Edits to a minibinder against a TusA family sulfurtransferase

The target was a sulfurtransferase TusA family protein from Poseidonia.

Target sequence: MAEKKSEVKATHRLDVLGFYCPVPVVKTRQTLHKLTNGDVLEVLADDPETLHDMPLLLNRSQHQLLGIVNENGEIRFTIEVIK

Starting minibinder: SALYHNMYVAVPFTVDGIPYLIAALVEDGILYLDLRAKGVPRYLVSVSEESPYFRRVLNLVLRANNAKSDREKLRIFEEIRRIIEENPEEFPPI

The two are predicted to dock like this:
């Protein structure tokens, strides 16, 4: 069961609004690479392909997708960095 | 480094009612590629500038971006697909 996202504070934010695939997933990958264990990354995207691509990216990593909120065409991913 | 310093190219096109996409991001010596036809997202892959295929695929993407017809864009799309399918070890998933 997914953890409640509203209880987790992001330590970093990545804004990829206005970008199309593959940019949001690439930027997320690059950002996660630079972060440290225990960081929480919030990614804000509006390309609907991210709903498919982001879980695929994270499934190949150790990082934990804590939640997805999709409201009014804005999609917010909350990711715990695990290294 | 990248030709456009964080270059992004997107070439959406349609042939016989089927939408296609050739999209690429070049950053930090890596070309990240999204090749898709509607309903079948297939090639979400990357290629390093260390690979002999980096420049070849990048040049094809740029040619597609400058192509004058959707049929030419489709021929380029298929050539890029063929390169990836023939050399999968050079194109790891993103």

Everything said here about structure and binding comes from computation, not measurement.

The first mutant carried Tyr32Ile, on the binder's third strand. The starting design, as incumbent, had no reliable placement on the target, so Tyr32 had no known partners. The mutant ranked worse and could not be placed either.

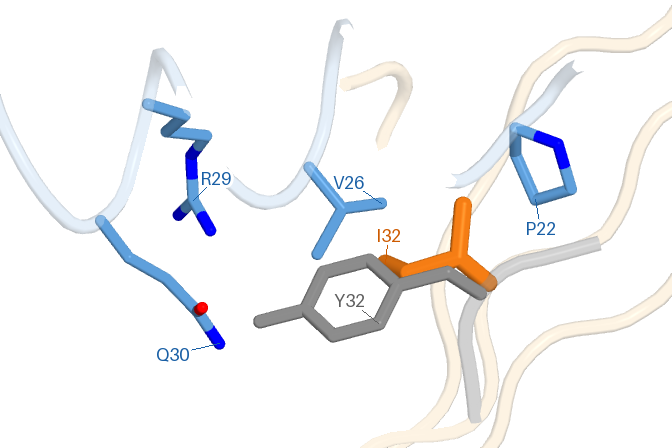
Tyr32Ile near target Pro22, Val26, Arg29 and Gln30, with the old side chain gray, the new one orange and target residues blue. Here and below, any dashes link polar atoms that lie close in one sampled model; only those that persist from model to model count as bonds in the text.

Ala23Val/Ile94Met changed the second strand and the binder's C-terminal residue, neither of which had assignable contacts. The calculation disfavored the pair. The binding mode remained uncertain, leaving no contacts to explain why.

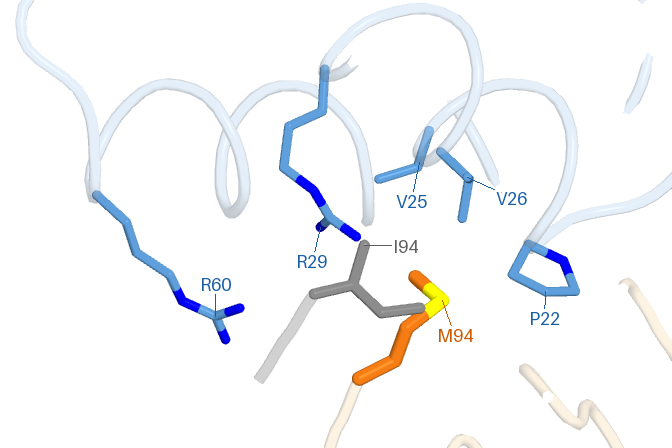
Ile94Met near target Pro22, Val25, Val26, Arg29 and Arg60.

Tyr32Phe removed only the hydroxyl from the still unplaced tyrosine. This mutant ranked far better and became the incumbent. A credible complex appeared, with Phe32 resting against target helix residues Val26, Arg29 and Gln30. Since isoleucine had not achieved this, the site probably suited a flat aromatic ring without a polar group to bury.

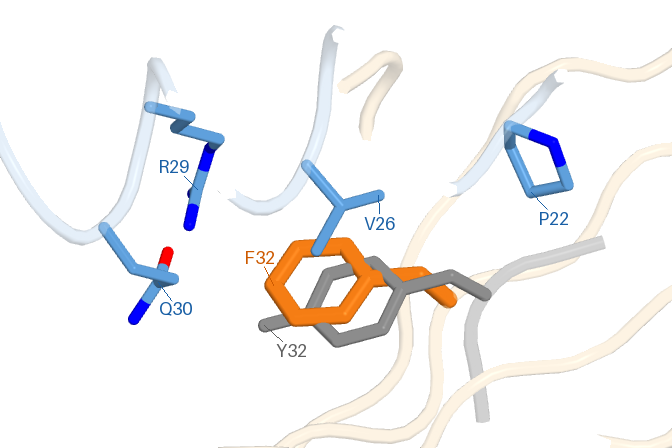
Tyr32Phe near target Pro22, Val26, Arg29 and Gln30.

Glu27Tyr replaced a second-strand residue that lay against target Lys27 and Gln30 and formed a salt bridge with the lysine. It was inferior by the score. The tyrosine touched only Gln30, apparently giving up the charge pairing for nothing in return.

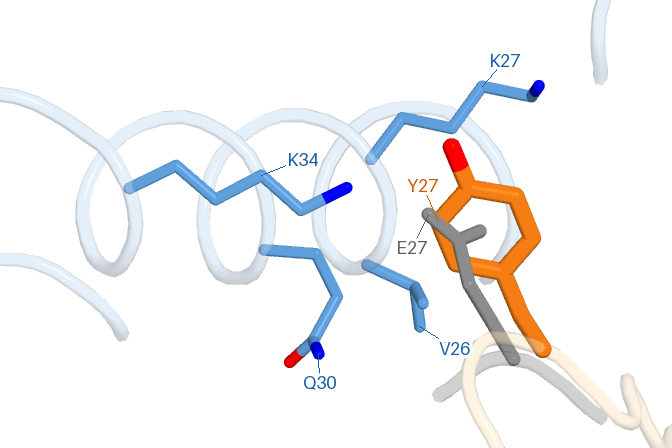
Glu27Tyr near target Val26, Lys27, Gln30 and Lys34.

Leu25Trp enlarged a second-strand side chain that touched target Val23 and Val26. The edit was predicted to be very damaging, and the complex lost its defined arrangement. The indole was probably too bulky for the space beside these valines.

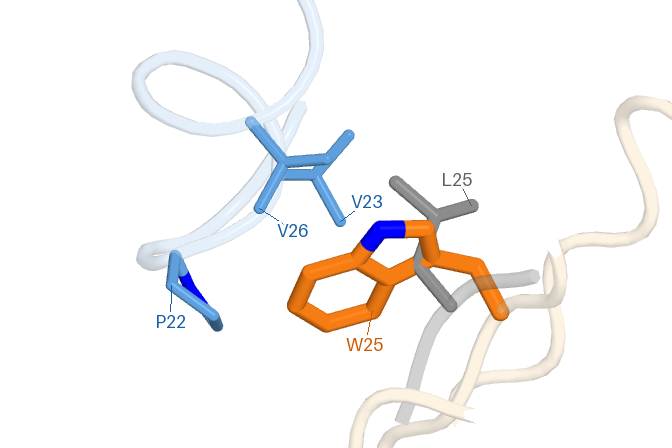
Leu25Trp near target Pro22, Val23 and Val26.

Glu27Asp/Phe32Met shortened the acid paired with target Lys27 and replaced the ring lying on target Val26, Arg29 and Gln30. The mutant ranked far worse, with no dependable position on the target. Flexible methionine may have been a poor substitute for a rigid ring, although the edits were not separated.

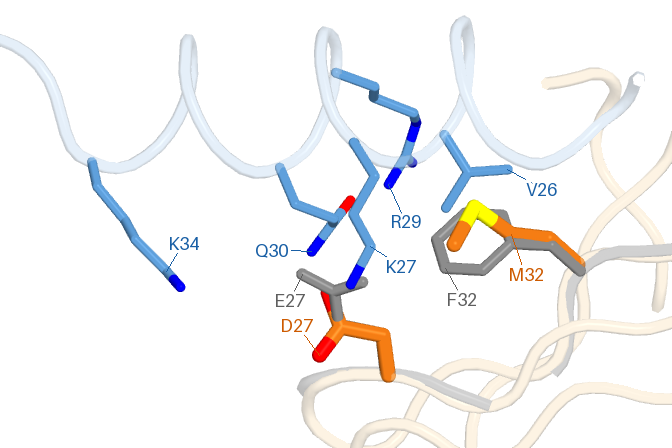
Glu27Asp/Phe32Met laid onto the incumbent's pose, near target Val26, Lys27, Arg29 and Gln30.

Leu25Trp/Glu27Gln altered the leucine on target Val23 and Val26 and neutralized the partner of target Lys27. It was strongly disfavored by the calculation and could not be placed reliably. Tryptophan alone had done the same, so little could be learned about glutamine.

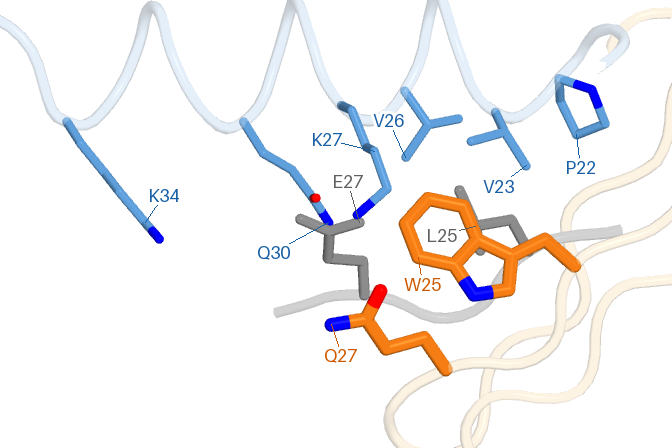
Leu25Trp/Glu27Gln near target Val23, Val26, Lys27 and Gln30.

Asp34Asn turned a third-strand acid touching target Pro22 into an amide. The edit was predicted to be advantageous and was carried forward. Asn34 lay against target Cys21 and hydrogen-bonded to its backbone. Binder Tyr8 gained contact with target Phe19 and a hydrogen bond to the target's Tyr20 backbone, while binder Ala10 met the Tyr20 residue. Binder Asp28 lost its links to target Gln30 and Lys34, and Glu27 its packing on target Lys27. A neutral amide, able to donate hydrogen bonds, probably let the binder settle closer to the target's Phe19 to Cys21 loop.

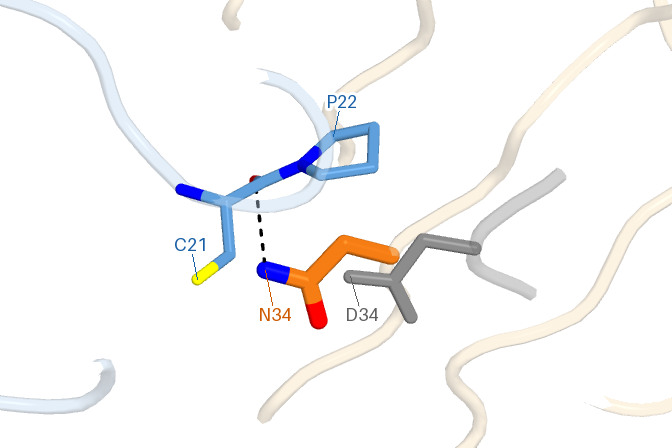
Asp34Asn near target Cys21 and Pro22.

Tyr8Phe/Glu27Ala removed polar groups at both sites. Tyr8, on the first strand, had touched target Phe19 and Val23 and bonded to the target's Tyr20 backbone; Glu27 had paired with target Lys27 and hydrogen-bonded to Gln30. The mutant was far inferior by the score, and its placement became uncertain. The missing polar anchors were a plausible cause, but the blame could not be divided.

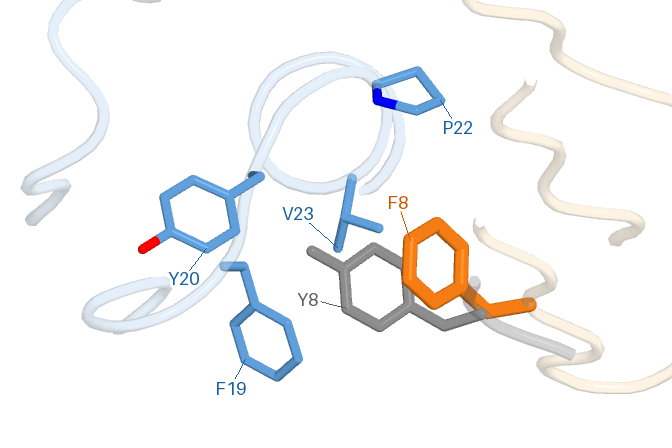
Tyr8Phe near target Phe19, Tyr20, Pro22 and Val23.

Leu21Phe changed a second-strand residue resting on target Tyr20. It ranked far worse. The new ring only grazed target Tyr20 and Cys21, and binder Tyr8 and Ala10 lost their contacts with that loop. Binder Asn34 reached target Pro22 and binder Pro93 reached target Arg60, suggesting that the larger side chain had shifted the whole binder.

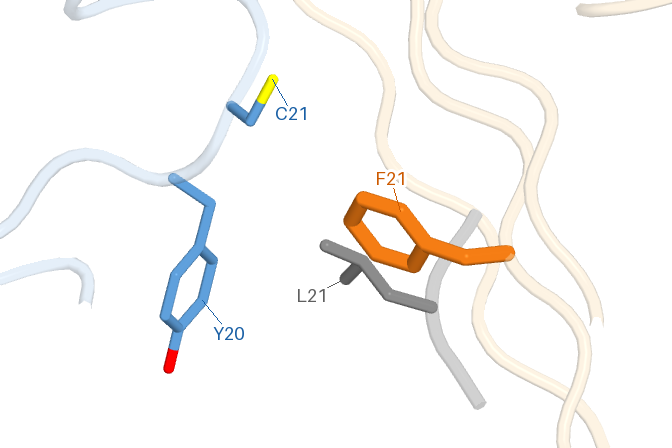
Leu21Phe near target Tyr20 and Cys21.

In Arg36Phe/Ile94Thr, the third-strand arginine had formed a salt bridge with target Glu49, and the terminal isoleucine had touched target Val26 while its backbone bonded to target Arg60. The calculation strongly disfavored the combination. Phe36 still touched Glu49 but could not pair with its charge. Thr94 kept the Arg60 bond and added a backbone bond to target Arg29, but left Val26. Either loss could have mattered.

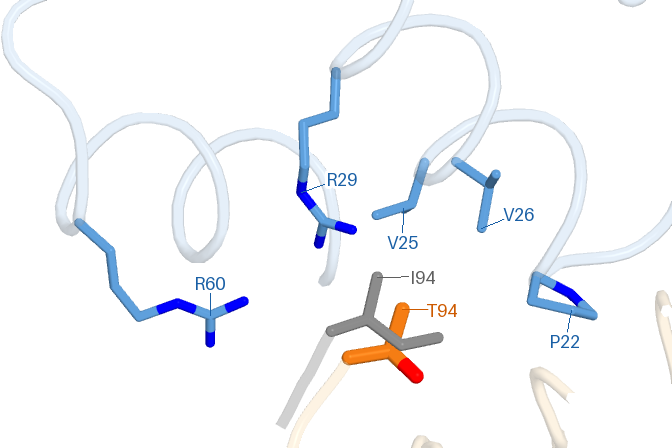
Ile94Thr near target Pro22, Val25, Val26, Arg29 and Arg60.

Leu44Gly stripped away a fourth-strand side chain that contacted target Pro22 and Asp53. This was predicted to be highly damaging. Glycine made no lasting contact, and new links from binder Arg42 to target His52 and from binder Ile94 to target Arg29 did not compensate. The edit probably left a gap and may also have loosened the strand.

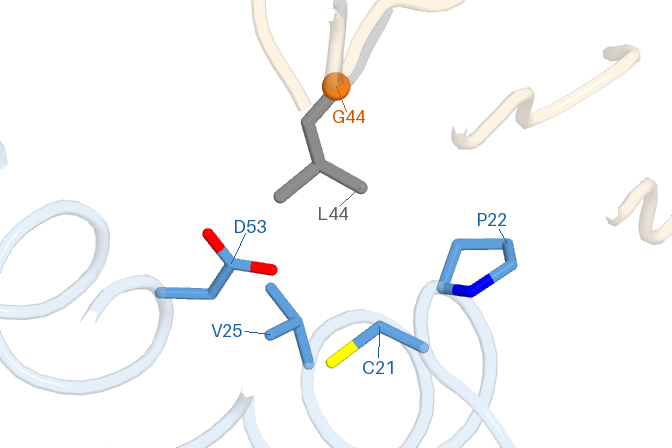
Leu44Gly near target Cys21, Pro22, Val25 and Asp53.

Glu27Asp/Leu44Phe shortened the acid that engaged target Lys27 and Gln30 and enlarged the leucine on target Pro22 and Asp53. The mutant ranked better, and both edits entered the incumbent. Phe44 kept the leucine's partners and also reached target Cys21 and Val25. Asp27 retained the Gln30 hydrogen bond without the salt bridge, and binder Ile94 moved from target Val26 to Pro22. Fuller packing by the ring was a plausible explanation, though neither edit was tested alone.

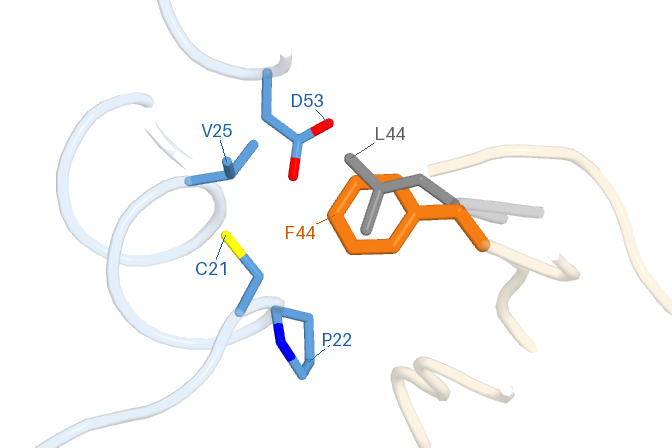
Leu44Phe near target Cys21, Pro22, Val25 and Asp53.

Phe44Ile replaced the ring that covered target Cys21, Pro22, Val25 and Asp53. The mutant was much inferior by the score. Isoleucine touched only Asp53, while binder Arg42 bonded to target His52 and Ile94 returned to target Val26. Hydrophobicity alone seemed insufficient: a short, beta-branched side chain probably could not reach across this patch.

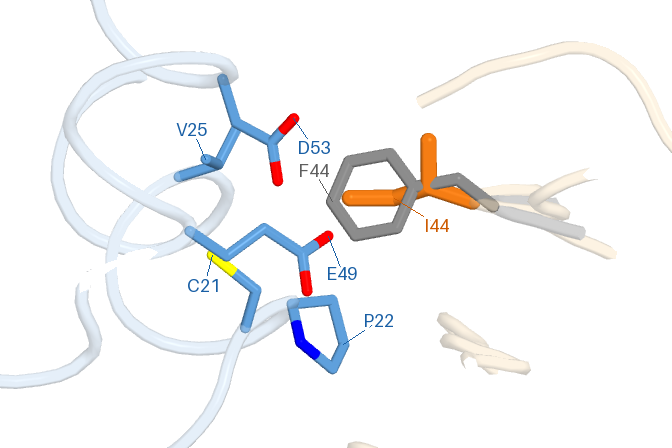
Phe44Ile near target Cys21, Pro22, Val25, Glu49 and Asp53.

Phe32Ile/Arg36Ile replaced the ring, by then lying on target Pro22 and Val26, and the arginine paired with target Glu49. It ranked far worse and had no trustworthy binding mode. The result agreed with earlier replacements at both positions but isolated neither.

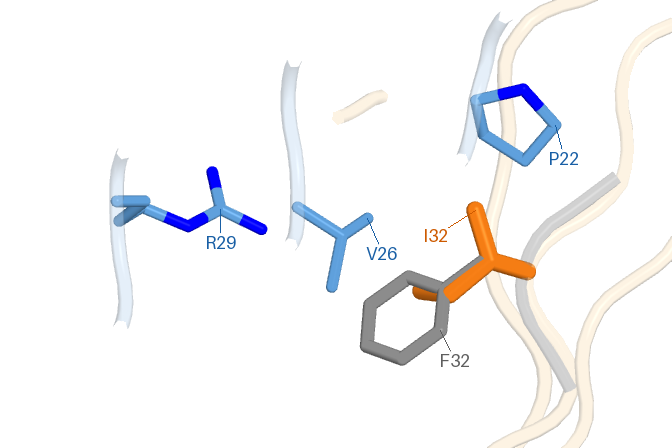
Phe32Ile laid onto the incumbent's pose, near target Pro22, Val26 and Arg29.

Leu25Tyr/Asn34Leu changed the leucine on target Val23 and Val26 and the amide that bonded to the target's Cys21 backbone and, in this incumbent, to Glu49. The pair was predicted to be severely damaging. Tyr25 still met both valines, and Leu34 touched Cys21 without the hydrogen bonds. Binder Tyr8 switched its backbone bond from target Tyr20 to Cys21 and left Phe19, and binder Ala10 left Tyr20. Losing the amide, adding bulk, or both may have unseated the binder from the loop.

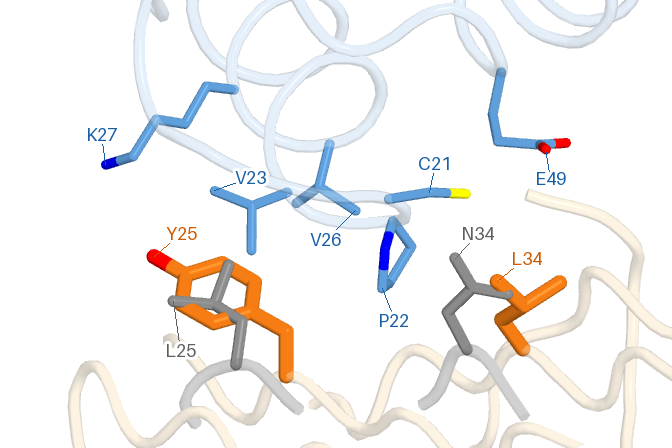
Leu25Tyr/Asn34Leu near target Cys21, Pro22, Val23, Val26 and Glu49.

Asn65Lys altered a residue in the binder's first helix that had no persistent target contact. It was predicted to be tolerated, ranking about the same, and the incumbent stayed. Lysine made no lasting contact either, as expected away from the interface.

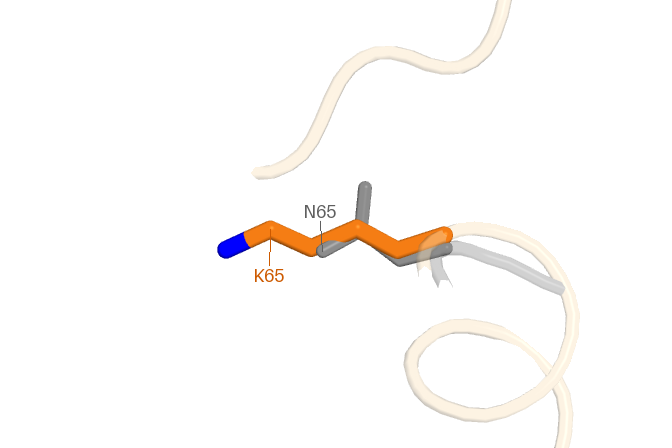
Asn65Lys, with no target residue close enough to be drawn.

Leu21Ala/Phe32Tyr trimmed the leucine on target Tyr20 and restored the hydroxyl to the ring on target Pro22 and Val26. The calculation heavily disfavored this mutant, which could not be placed with confidence. Tyr32 had also accompanied the unplaced starting design, although the smaller Ala21 may have contributed.

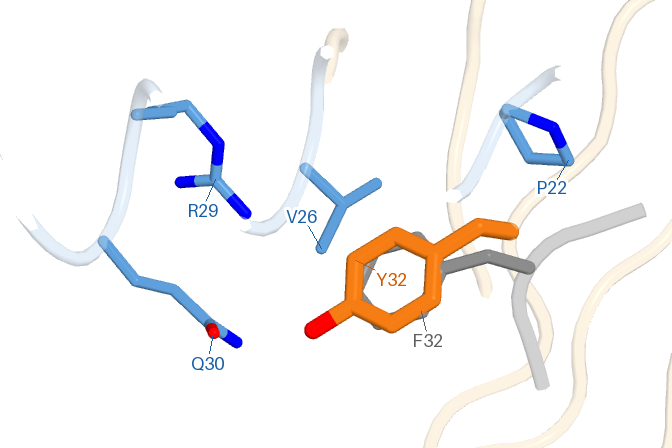
Phe32Tyr near target Pro22, Val26, Arg29 and Gln30.

The best design overall carried Glu27Asp/Tyr32Phe/Asp34Asn/Leu44Phe. It ranked far better than the start and had a confidently predicted interface.

Final sequence: SALYHNMYVAVPFTVDGIPYLIAALVDDGILFLNLRAKGVPRYFVSVSEESPYFRRVLNLVLRANNAKSDREKLRIFEEIRRIIEENPEEFPPI

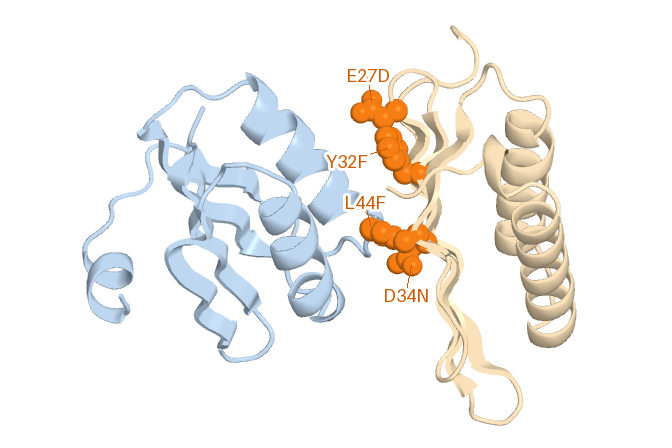
The final complex, with the target pale blue, the binder pale orange and side chains that differ from the start as orange spheres.

For this target, the predictions favored a binder sheet with nonpolar side chains covering target Pro22, Val23, Val25 and Val26. Phenylalanine was preferred at binder positions 32 and 44, with leucine at 25. Against the target's Phe19 to Cys21 loop, they favored Asn34 and Tyr8 as hydrogen-bond partners for the backbone, with binder Ala10, Pro12 and Leu21 around target Tyr20. Polar contacts completed the modelled interface: binder Arg36 paired with target Glu49, Arg42 with target Glu49 and Asp53, a small acid at 27 bonded to target Gln30, and the Ile94 backbone bonded to target Arg60. These contacts were less firmly established, having been tested mostly in combinations or not at all.

The predictions argued against large aromatics at binder positions 21, 25 and 27, tyrosine or isoleucine at 32, aspartate at 34, and glycine or isoleucine at 44. They favored matching each side chain's shape and polarity to its site over simply adding hydrophobic bulk.